Side-chain changes in a nanobody modelled against the protease Prp

Target, the ribosomal-processing cysteine protease Prp from Lapidilactobacillus (possibly one domain of it): MIQVVLHHEGDLTTPIDGYRIYGHANYAEKGQDIVCAAVSVLSVTITDELEAPIIESHSDNTLGVTQFKDCPENRVLINALEHGLRSIQRDYGGFIAVNDATGGW

Starting nanobody (VHH): EVQLVESGGGLVQTGDSLRLSCAASGSDGVFNAMAWFRQAPGKQRELVARVILTGRAHYADFAKVRFTISRDTAKQTVYLQMSSLRPEDTAVYYCAVRLLFRLYWGQGTQVTVSS

Folding the sequences together gives this model.
């Protein structure tokens, strides 16, 4: 199952200020897993388009992104990321979990 | 396995220019992005610039005027042209390349800018 953590600045009504994505969907064989492919293309594309400054961390097939610039361009990109990830969860709920977090990671 | 070879760092004076190079090898695929990060003593590693597959580049605010990132996709090499260097640019500069979720790091090259 893919695990997504959307981190919020304060409470859950505040903007997303970070995200972490890890795990495998196990929807199909490697190279044919459309859930893994959708999450990968969406998350990598959004991350690569973010305006700096940005902190990226990578460990154990985990993408972590924090402390990105608070600007309108990044807000649009992060909104698109959330919309896409929650849409994938709606259609493939057994293979991806999207969770919201506050405070520490 | 992906390997990164960085070059072009050194000791320079305020106002000087440097060109950093990073050659990537060991991948059968094209990298989604190639980037330069930097880390000054006691600070977190921060993005300097990233160039993506389409050739679009993203710069930190401190770099937008003075630095230019470029890539040669055929050579799998990324460059950072640094101009008008200042003491605050002193850091270890790291090459990074992205293949999906994986971000591979170079060993870093020291850039020191003296007054």
């Amino acid at each position: 199952m893919i695990q997504v953590v959307l981190h919020h600045e304060g409470d859950l009504t505040t903007p997303i200020d970070g995200y972490r994505i890890y795990g495998h969907a196990n929807y199909a064989e490697k190279g044919q897993d459309i859930v893994c492919a959708a999450v990968s293309v969406l998350s990598v594309t959004i991350t690569d388009e973010l305006e700096a400054p940005i902190i990226e961390s990578h460990s154990d097939n985990t993408l972590g992104v924090t402390q990105f610039k608070d600007c309108p361009e990044n807000r649009v990109l992060i909104n698109a990321l959330e919309h896409g990830l929650r849409s994938i969860q709606r259609d493939y709920g057994g293979f991806i979990a999207v969770n919201d977090a506050t405070g520490g990671w | 396995e992906v390997q990164l070879v960085e070059s072009g760092g050194g000791l320079v004076q305020t106002g000087d220019s440097l060109r950093l190079s990073c050659a990537a090898s060991g991948s059968d695929g094209v990298f989604n992005a190639m980037a330069w990060f930097r880390q000054a003593p006691g600070k977190q590693r921060e993005l300097v610039a990233r160039v993506i597959l389409t050739g679009r580049a993203h710069y930190a605010d401190f770099a937008k005027v003075r630095f230019t990132i470029s890539r040669d996709t055929a050579k799998q090499t990324v460059y950072l042209q640094m101009s008008s260097l200042r003491p605050e640019d002193t850091a270890v500069y790291y090459c990074a390349v992205r293949l999906l979720f994986r971000l591979y790091w170079g060993q870093g090259t020291q850039v020191t800018v003296s007054s």

The site combines a helical stretch of the target, from Val39 to Glu49, with the loop that follows it, strand residues Ile21, Ile55, Thr62 and Leu63, and a loop bearing Ser57, Ser59, Asp60 and Asn61. Residues are numbered sequentially along each chain, not by an antibody scheme. Nothing here was measured: all structures and effects on binding are model predictions.

In the starting complex, the binder's CDR1 residue Asn32 rests on target Val44. In CDR2, Ile52 lies against target Asp48, Arg56 forms a salt bridge with target Glu49, and His58 touches Glu49 and hydrogen-bonds to target Glu51. In CDR3, Arg98 pairs with target Asp48, while Phe101 sits against target Ile21, Ser40 and Leu63. Framework Lys64 lies near a like charge, target Lys69. Each variant is made from the best design so far and compared with it.

The R56K change in CDR2 is predicted to weaken binding. Binder Arg56 forms a salt bridge with target Glu49, and with lysine in its place the model finds no reliable docking arrangement. The positive charge is retained, so the loss may reflect the longer reach of arginine or its flat guanidinium group, which can engage both oxygens of a carboxylate. Arg56 is kept.

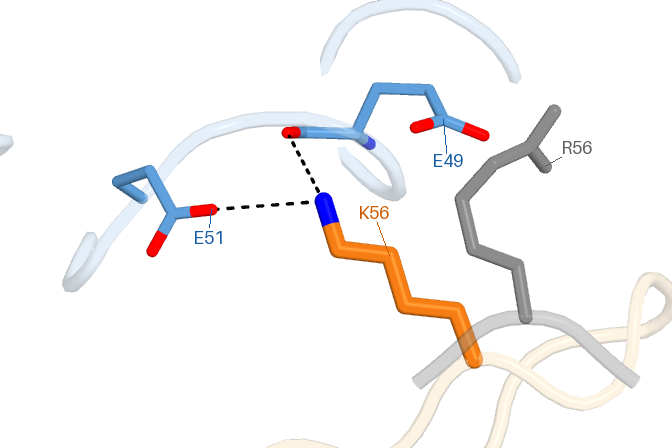
The R56K change near target Glu49 and Glu51, with the old side chain in gray, the new one in orange and target residues in blue. Here and below, any dashes link polar atoms that lie close in one sampled model; the description keeps to bonds found in a majority of the models.

In CDR3, R98Y is computed to be strongly unfavorable. The original arginine pairs with Asp48 on the target helix, whereas the tyrosine variant cannot be placed on the target with confidence. A neutral aromatic ring cannot form that salt bridge, which probably accounts for at least part of the loss.

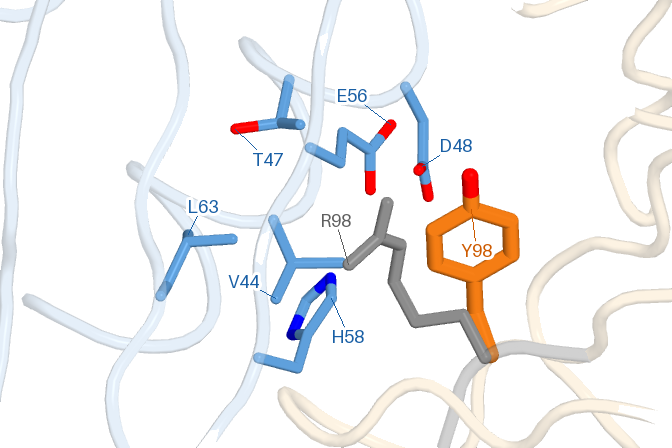
The R98Y variant laid onto the earlier design's pose, with target Val44, Thr47, Asp48 and Leu63 among the residues drawn.

L103I, also in CDR3, is expected to enhance affinity. Binder Leu103 makes no consistent contact with the target, but isoleucine settles against target Ile55 and Ser57. Nearby, binder Phe101 gains contact with target Thr62 and loses it with Ser40. Isoleucine is the same size as leucine but branches closer to the backbone, which may put its nonpolar surface where the target strand can meet it. This variant becomes the best design so far.

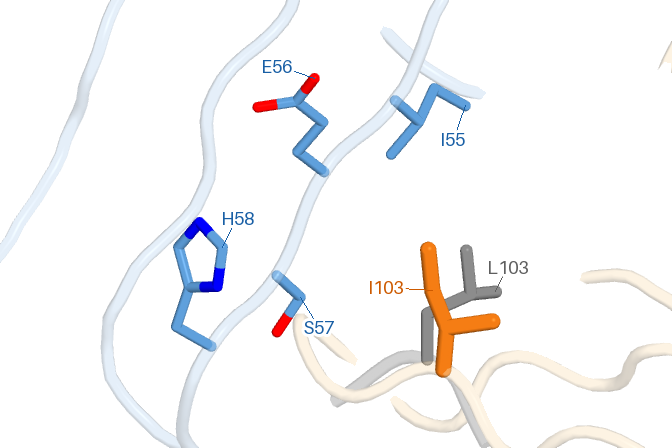
The L103I change beside target Ile55, Glu56, Ser57 and His58.

Adding a hydroxyl to the ring at binder position 101, F101Y, is predicted to strengthen binding. In the best design so far, Phe101 lies among target Ile21, Val44, Asp60, Asn61, Thr62 and Leu63, and its backbone hydrogen-bonds to target Ser57. Tyrosine preserves all of this and also reaches target Ser43, touching it and forming a hydrogen bond. The likely benefit is a polar partner for the serine at no cost to the ring's packing. Although binder His58 loses its packing against target Glu49, the change is carried forward.

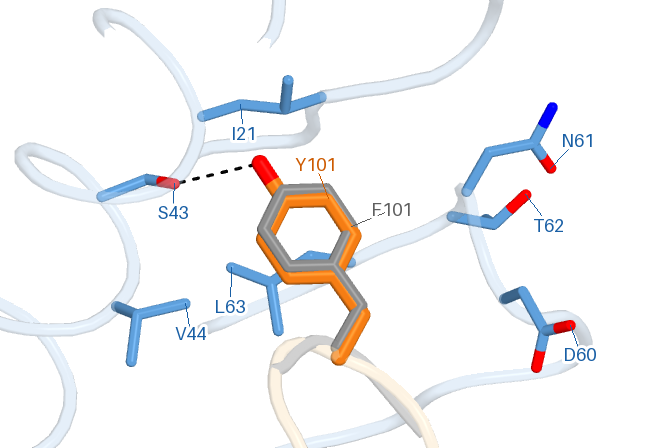
The F101Y change among target Ile21, Ser43, Val44, Asp60, Asn61, Thr62 and Leu63.

At the same position, Y101V is expected to reduce affinity sharply. Binder Tyr101 spans the space between the target's helix, strands and loop, and with valine no dependable complex emerges. Valine is hydrophobic, but it is probably too short to fill this space, and its side chain offers no hydrogen bond to target Ser43.

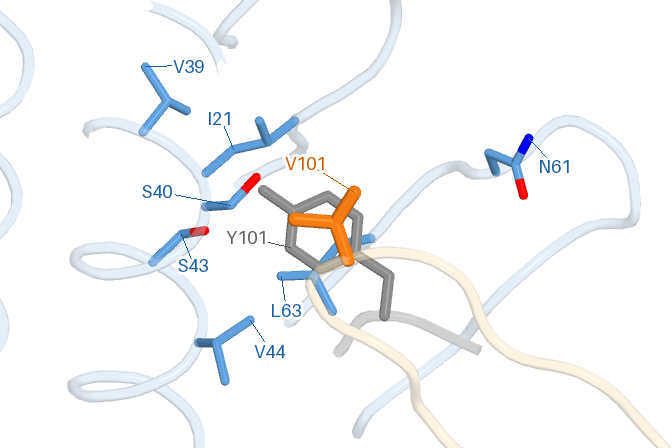
The Y101V change, shown with target Ile21, Ser40, Ser43, Val44, Asn61 and Leu63.

The neighboring CDR3 change R102K is computed to leave binding essentially unchanged. Binder Arg102 lies against target Asp60 and forms a salt bridge with it. Lysine touches target Ser59 and Asp60 without the bridge, and the like-charge approach of binder Lys64 to target Lys69 reappears. The salt bridge therefore seems to contribute little, or the added contact offsets its loss. The best design so far retains Arg102.

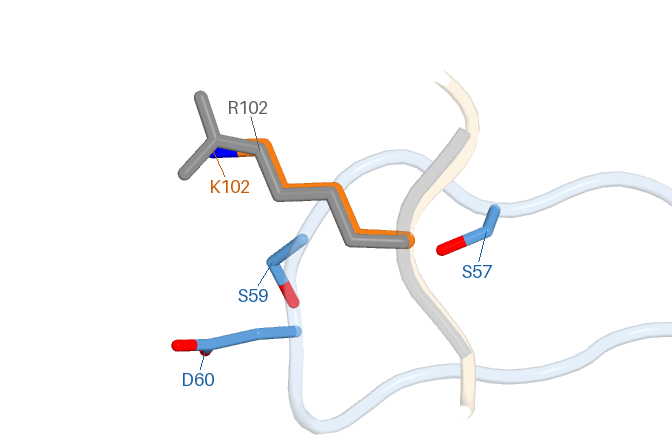
The R102K change next to target Ser57, Ser59 and Asp60.

Together, H58F in CDR2 and R102K in CDR3 are computed to be favorable. Binder His58 hydrogen-bonds to target Glu51, while phenylalanine gives up that bond and lies against both Glu49 and Glu51. Lys102 stays in contact with target Asp60, again without a salt bridge. Because R102K alone makes no clear difference, the gain probably comes from H58F, although that change is not tested by itself. Glutamate has nonpolar methylene groups beneath its charged tip, and these may give the phenyl ring a surface to rest on. Both changes are carried forward.

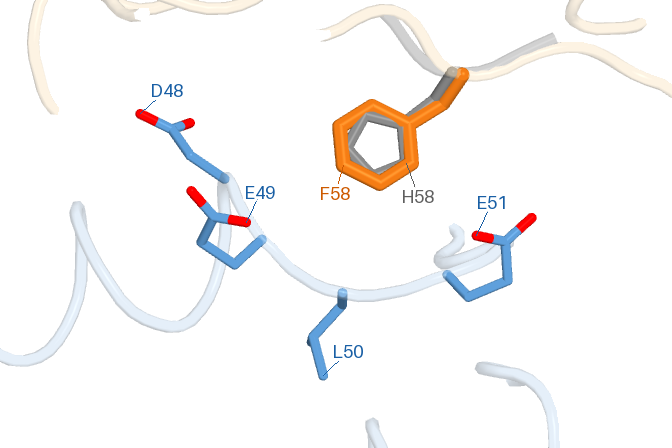
The H58F change beside target Asp48, Glu49, Leu50 and Glu51.

For N32D in CDR1, the prediction is much weaker binding. Binder Asn32 contacts target Val44, and the aspartate variant has no well-defined bound position. The two side chains are nearly the same shape, which points to charge as the cause. A carboxylate here would sit beside a nonpolar valine and about a helical turn from the target's negatively charged Asp48.

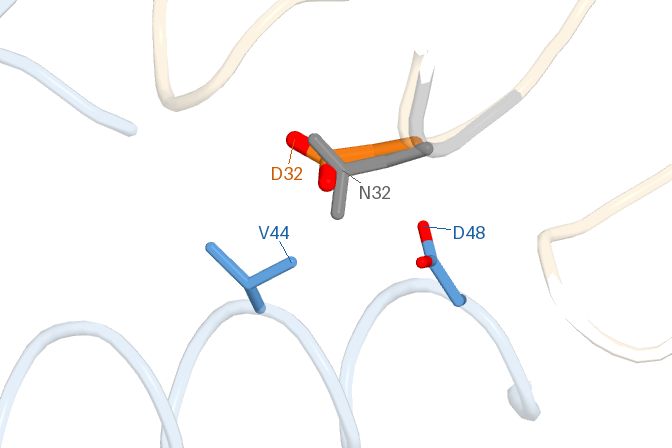
The N32D variant laid onto the earlier design's pose, with target Val44 and Asp48.

Reversing the charge at binder position 98 with R98D is computed to be highly unfavorable. The salt bridge from Arg98 to target Asp48 is removed, and the model no longer docks the nanobody convincingly. Aspartate is much shorter than arginine and would be expected to repel the residue that arginine attracts.

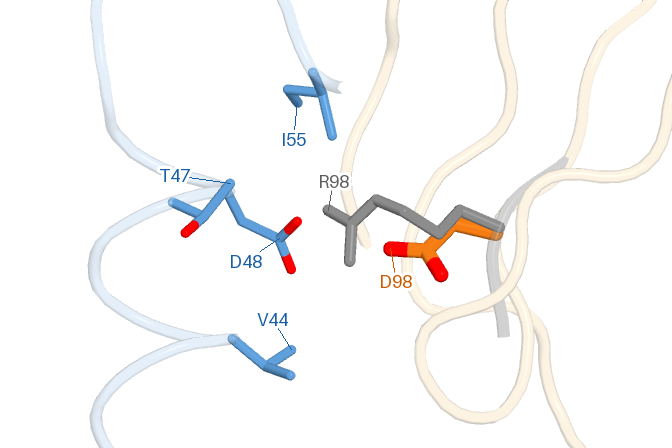
The R98D variant laid onto the earlier design's pose, with target Val44, Thr47, Asp48 and Ile55.

With Y101H, affinity is expected to fall steeply. Of the broad contacts made by binder Tyr101, histidine retains only the one with target Leu63, and the hydrogen bonds to target Ser43 and Ser57 both disappear. Aromatic character alone is evidently not enough. The smaller, more polar imidazole probably matches target Ile21 and Val44 less well than the six-membered ring of phenylalanine or tyrosine.

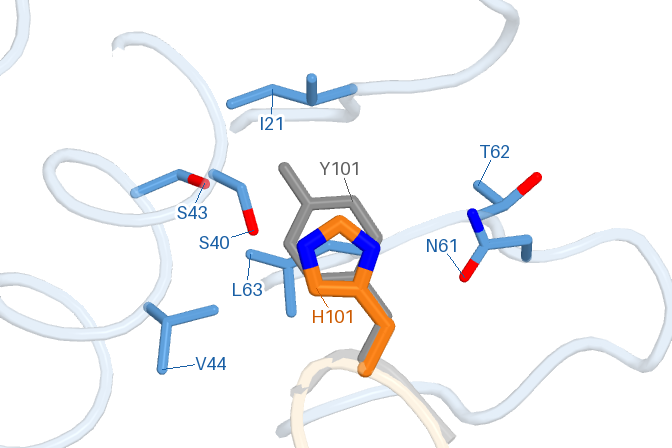
The Y101H change among target Ile21, Ser43, Val44, Asn61, Thr62 and Leu63.

The CDR2 change I52F is predicted to weaken binding greatly. Binder Ile52 rests against target Asp48, and the phenylalanine variant yields no trustworthy complex. Both residues are nonpolar, so size or shape is the likelier problem. A rigid ring may crowd the target helix just where binder Arg98 must also reach Asp48.

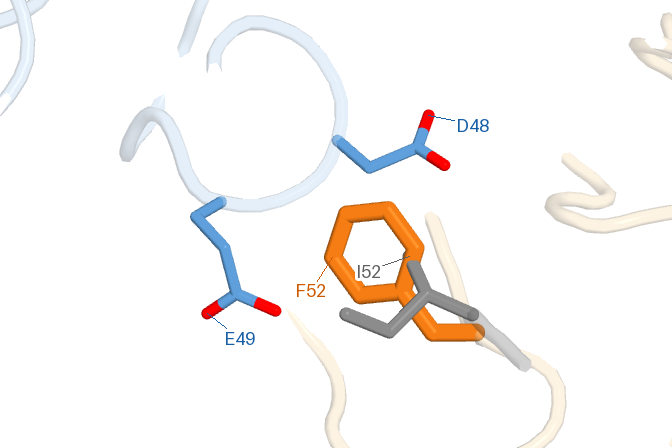
The I52F change opposite target Asp48 and Glu49.

R50Y, also in CDR2, is expected to reduce affinity substantially. In the best design so far, binder Arg50 hydrogen-bonds to the backbone of target Asp48 and Leu50 and lies against target Pro53. With tyrosine, the binding mode becomes uncertain. Arginine can donate hydrogen bonds to several carbonyl oxygens at once, which suits the place where the target helix ends and turns into a loop. A single hydroxyl on a stiff ring is unlikely to reproduce that arrangement.

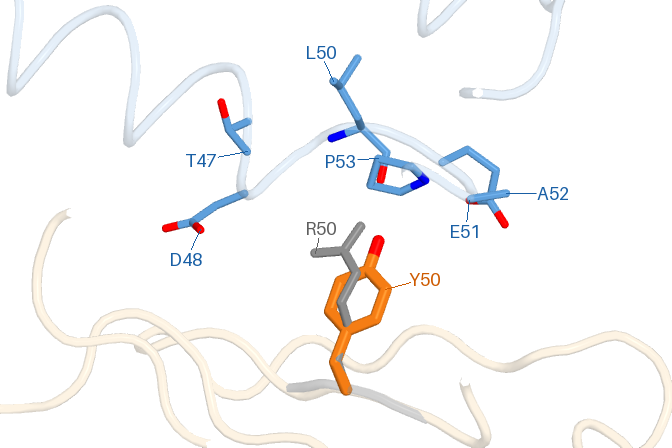
The R50Y variant laid onto the earlier design's pose, with target Thr47, Asp48, Leu50, Glu51, Ala52 and Pro53.

Glutamine at binder position 101, Y101Q, is computed to be very unfavorable. The tyrosine's packing and its hydrogen bond to target Ser43 give way to a complex that the model cannot resolve with confidence. Glutamine can form hydrogen bonds but lacks a broad nonpolar face. Taken with the valine and histidine results, this suggests that the large ring is the main requirement and the hydroxyl a refinement.

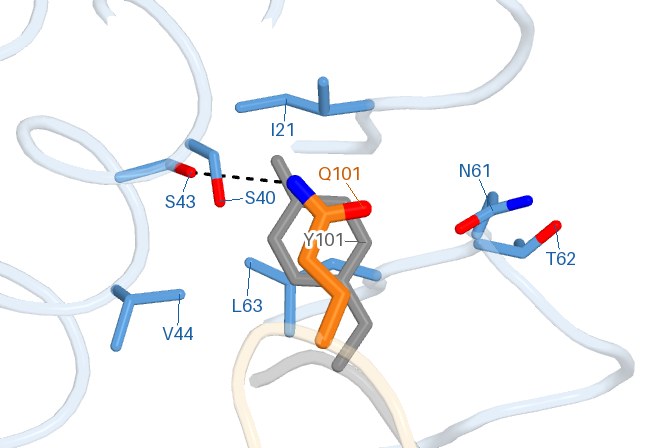
The Y101Q change, shown with target Ile21, Ser43, Val44, Asn61, Thr62 and Leu63.

R98K, which keeps the positive charge at binder position 98, is predicted to weaken binding severely. Arg98 bridges to target Asp48, but the lysine variant finds no secure position on the target. As at binder position 56, charge alone appears insufficient, and the reach and hydrogen-bonding geometry of arginine probably matter as well.

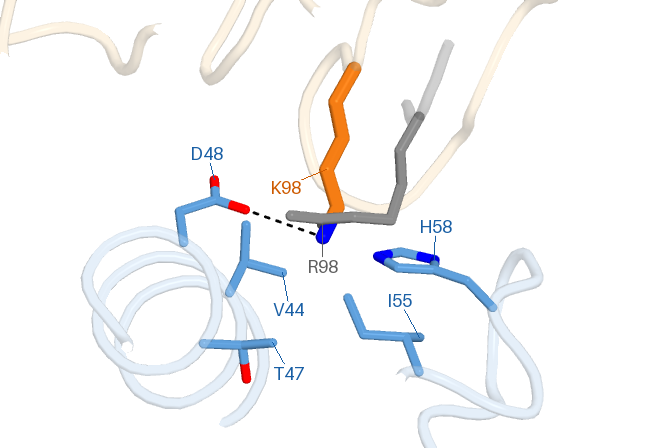
The R98K change near target Val44, Thr47, Asp48, Ile55 and His58.

A large drop in affinity is expected for R98E. The binder's salt bridge to target Asp48 is again lost, and no reliable complex is obtained. Glutamate is longer than aspartate but would still bring one negative charge toward another. Since tyrosine and lysine also fare poorly here, the absence of the guanidinium group may be enough to explain the result even without repulsion.

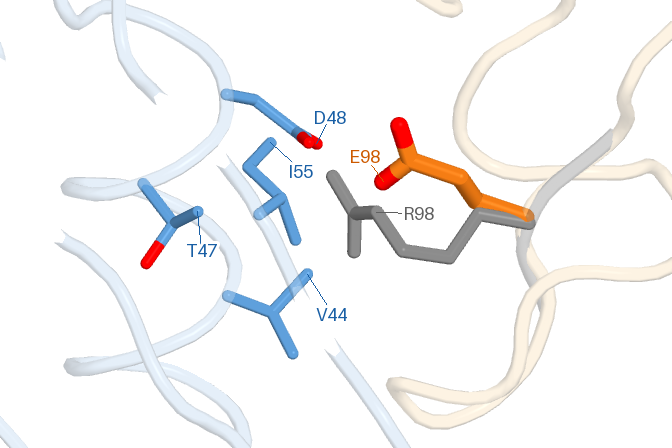
The R98E variant laid onto the earlier design's pose, with target Val44, Thr47, Asp48 and Ile55.

The combination of F58D and R98K is computed to be strongly unfavorable. Before these changes, binder Phe58 lies against target Glu49 and Glu51, and binder Arg98 pairs with target Asp48. Afterward, the nanobody's placement is unresolved. An aspartate facing those glutamates is chemically a poor match, but R98K causes a large predicted loss by itself, so the effect of F58D cannot be separated.

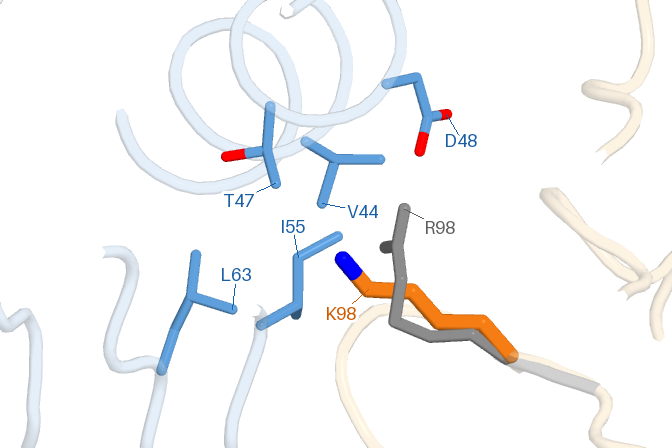
The R98K change of the double variant laid onto the earlier design's pose, with target Val44, Thr47, Asp48, Ile55 and Leu63.

In CDR2, R50L is predicted to weaken binding markedly. Binder Arg50 engages the backbone of target Asp48 and Leu50 and touches Pro53, whereas the leucine variant gives no convincing bound arrangement. Leucine might offer nonpolar surface to the proline, but its side chain cannot donate hydrogen bonds. As with tyrosine, the loss of arginine's bonds to the target backbone is the probable cause.

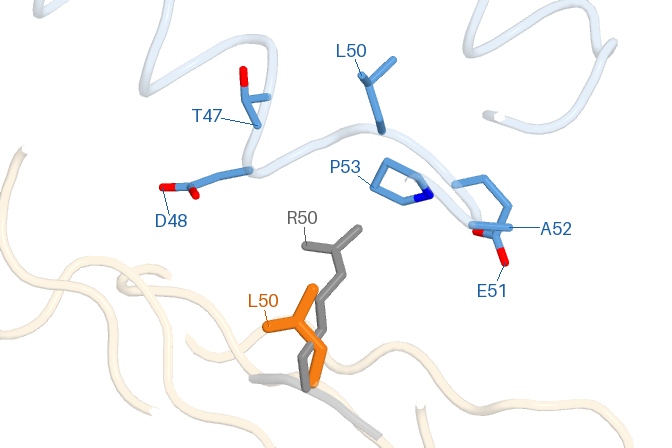
The R50L variant laid onto the earlier design's pose, with target Thr47, Asp48, Leu50, Glu51, Ala52 and Pro53.

The best design overall carries H58F, F101Y, R102K and L103I. It is predicted to bind far better than the starting nanobody, and its interface is modelled with moderate confidence.

Final nanobody: EVQLVESGGGLVQTGDSLRLSCAASGSDGVFNAMAWFRQAPGKQRELVARVILTGRAFYADFAKVRFTISRDTAKQTVYLQMSSLRPEDTAVYYCAVRLLYKIYWGQGTQVTVSS

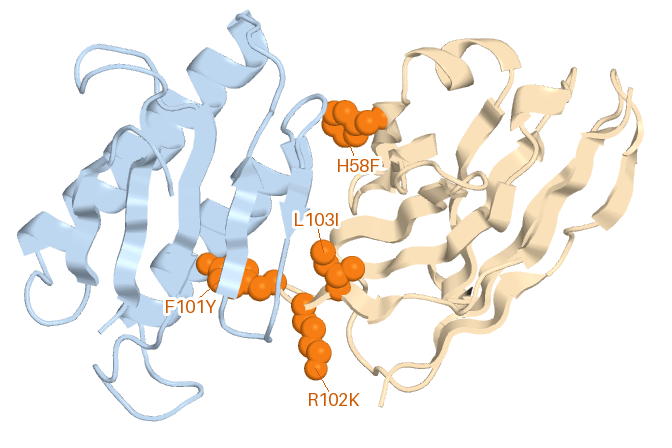
The whole final complex, with the target in pale blue, the binder in pale orange and the side chains that differ from the start as orange spheres.

Against this target, the predictions favor a large aromatic side chain at binder position 101, set among target Ile21, Val44, Thr62 and Leu63. Tyrosine does best, probably because it also hydrogen-bonds to target Ser43. Around the acidic end of the target helix, they favor arginine at binder position 98 for Asp48, at 56 for Glu49, and at 50 for the backbone of Asp48 and Leu50. Nonpolar contacts extend the interface, with isoleucine at binder position 103 against target Ile55 and Ser57 and, probably, phenylalanine at 58 against target Glu49 and Glu51. Binder Asn32 and Ile52 are best retained on the evidence available, while position 102, beside target Asp60, accepts either arginine or lysine.

The predictions disfavor smaller side chains such as valine, histidine and glutamine at binder position 101, negative charge at 32 or 98, a bulky ring at 52, and tyrosine or leucine at 50. They also argue against treating lysine as a substitute for arginine in the salt bridges to target Asp48 and Glu49.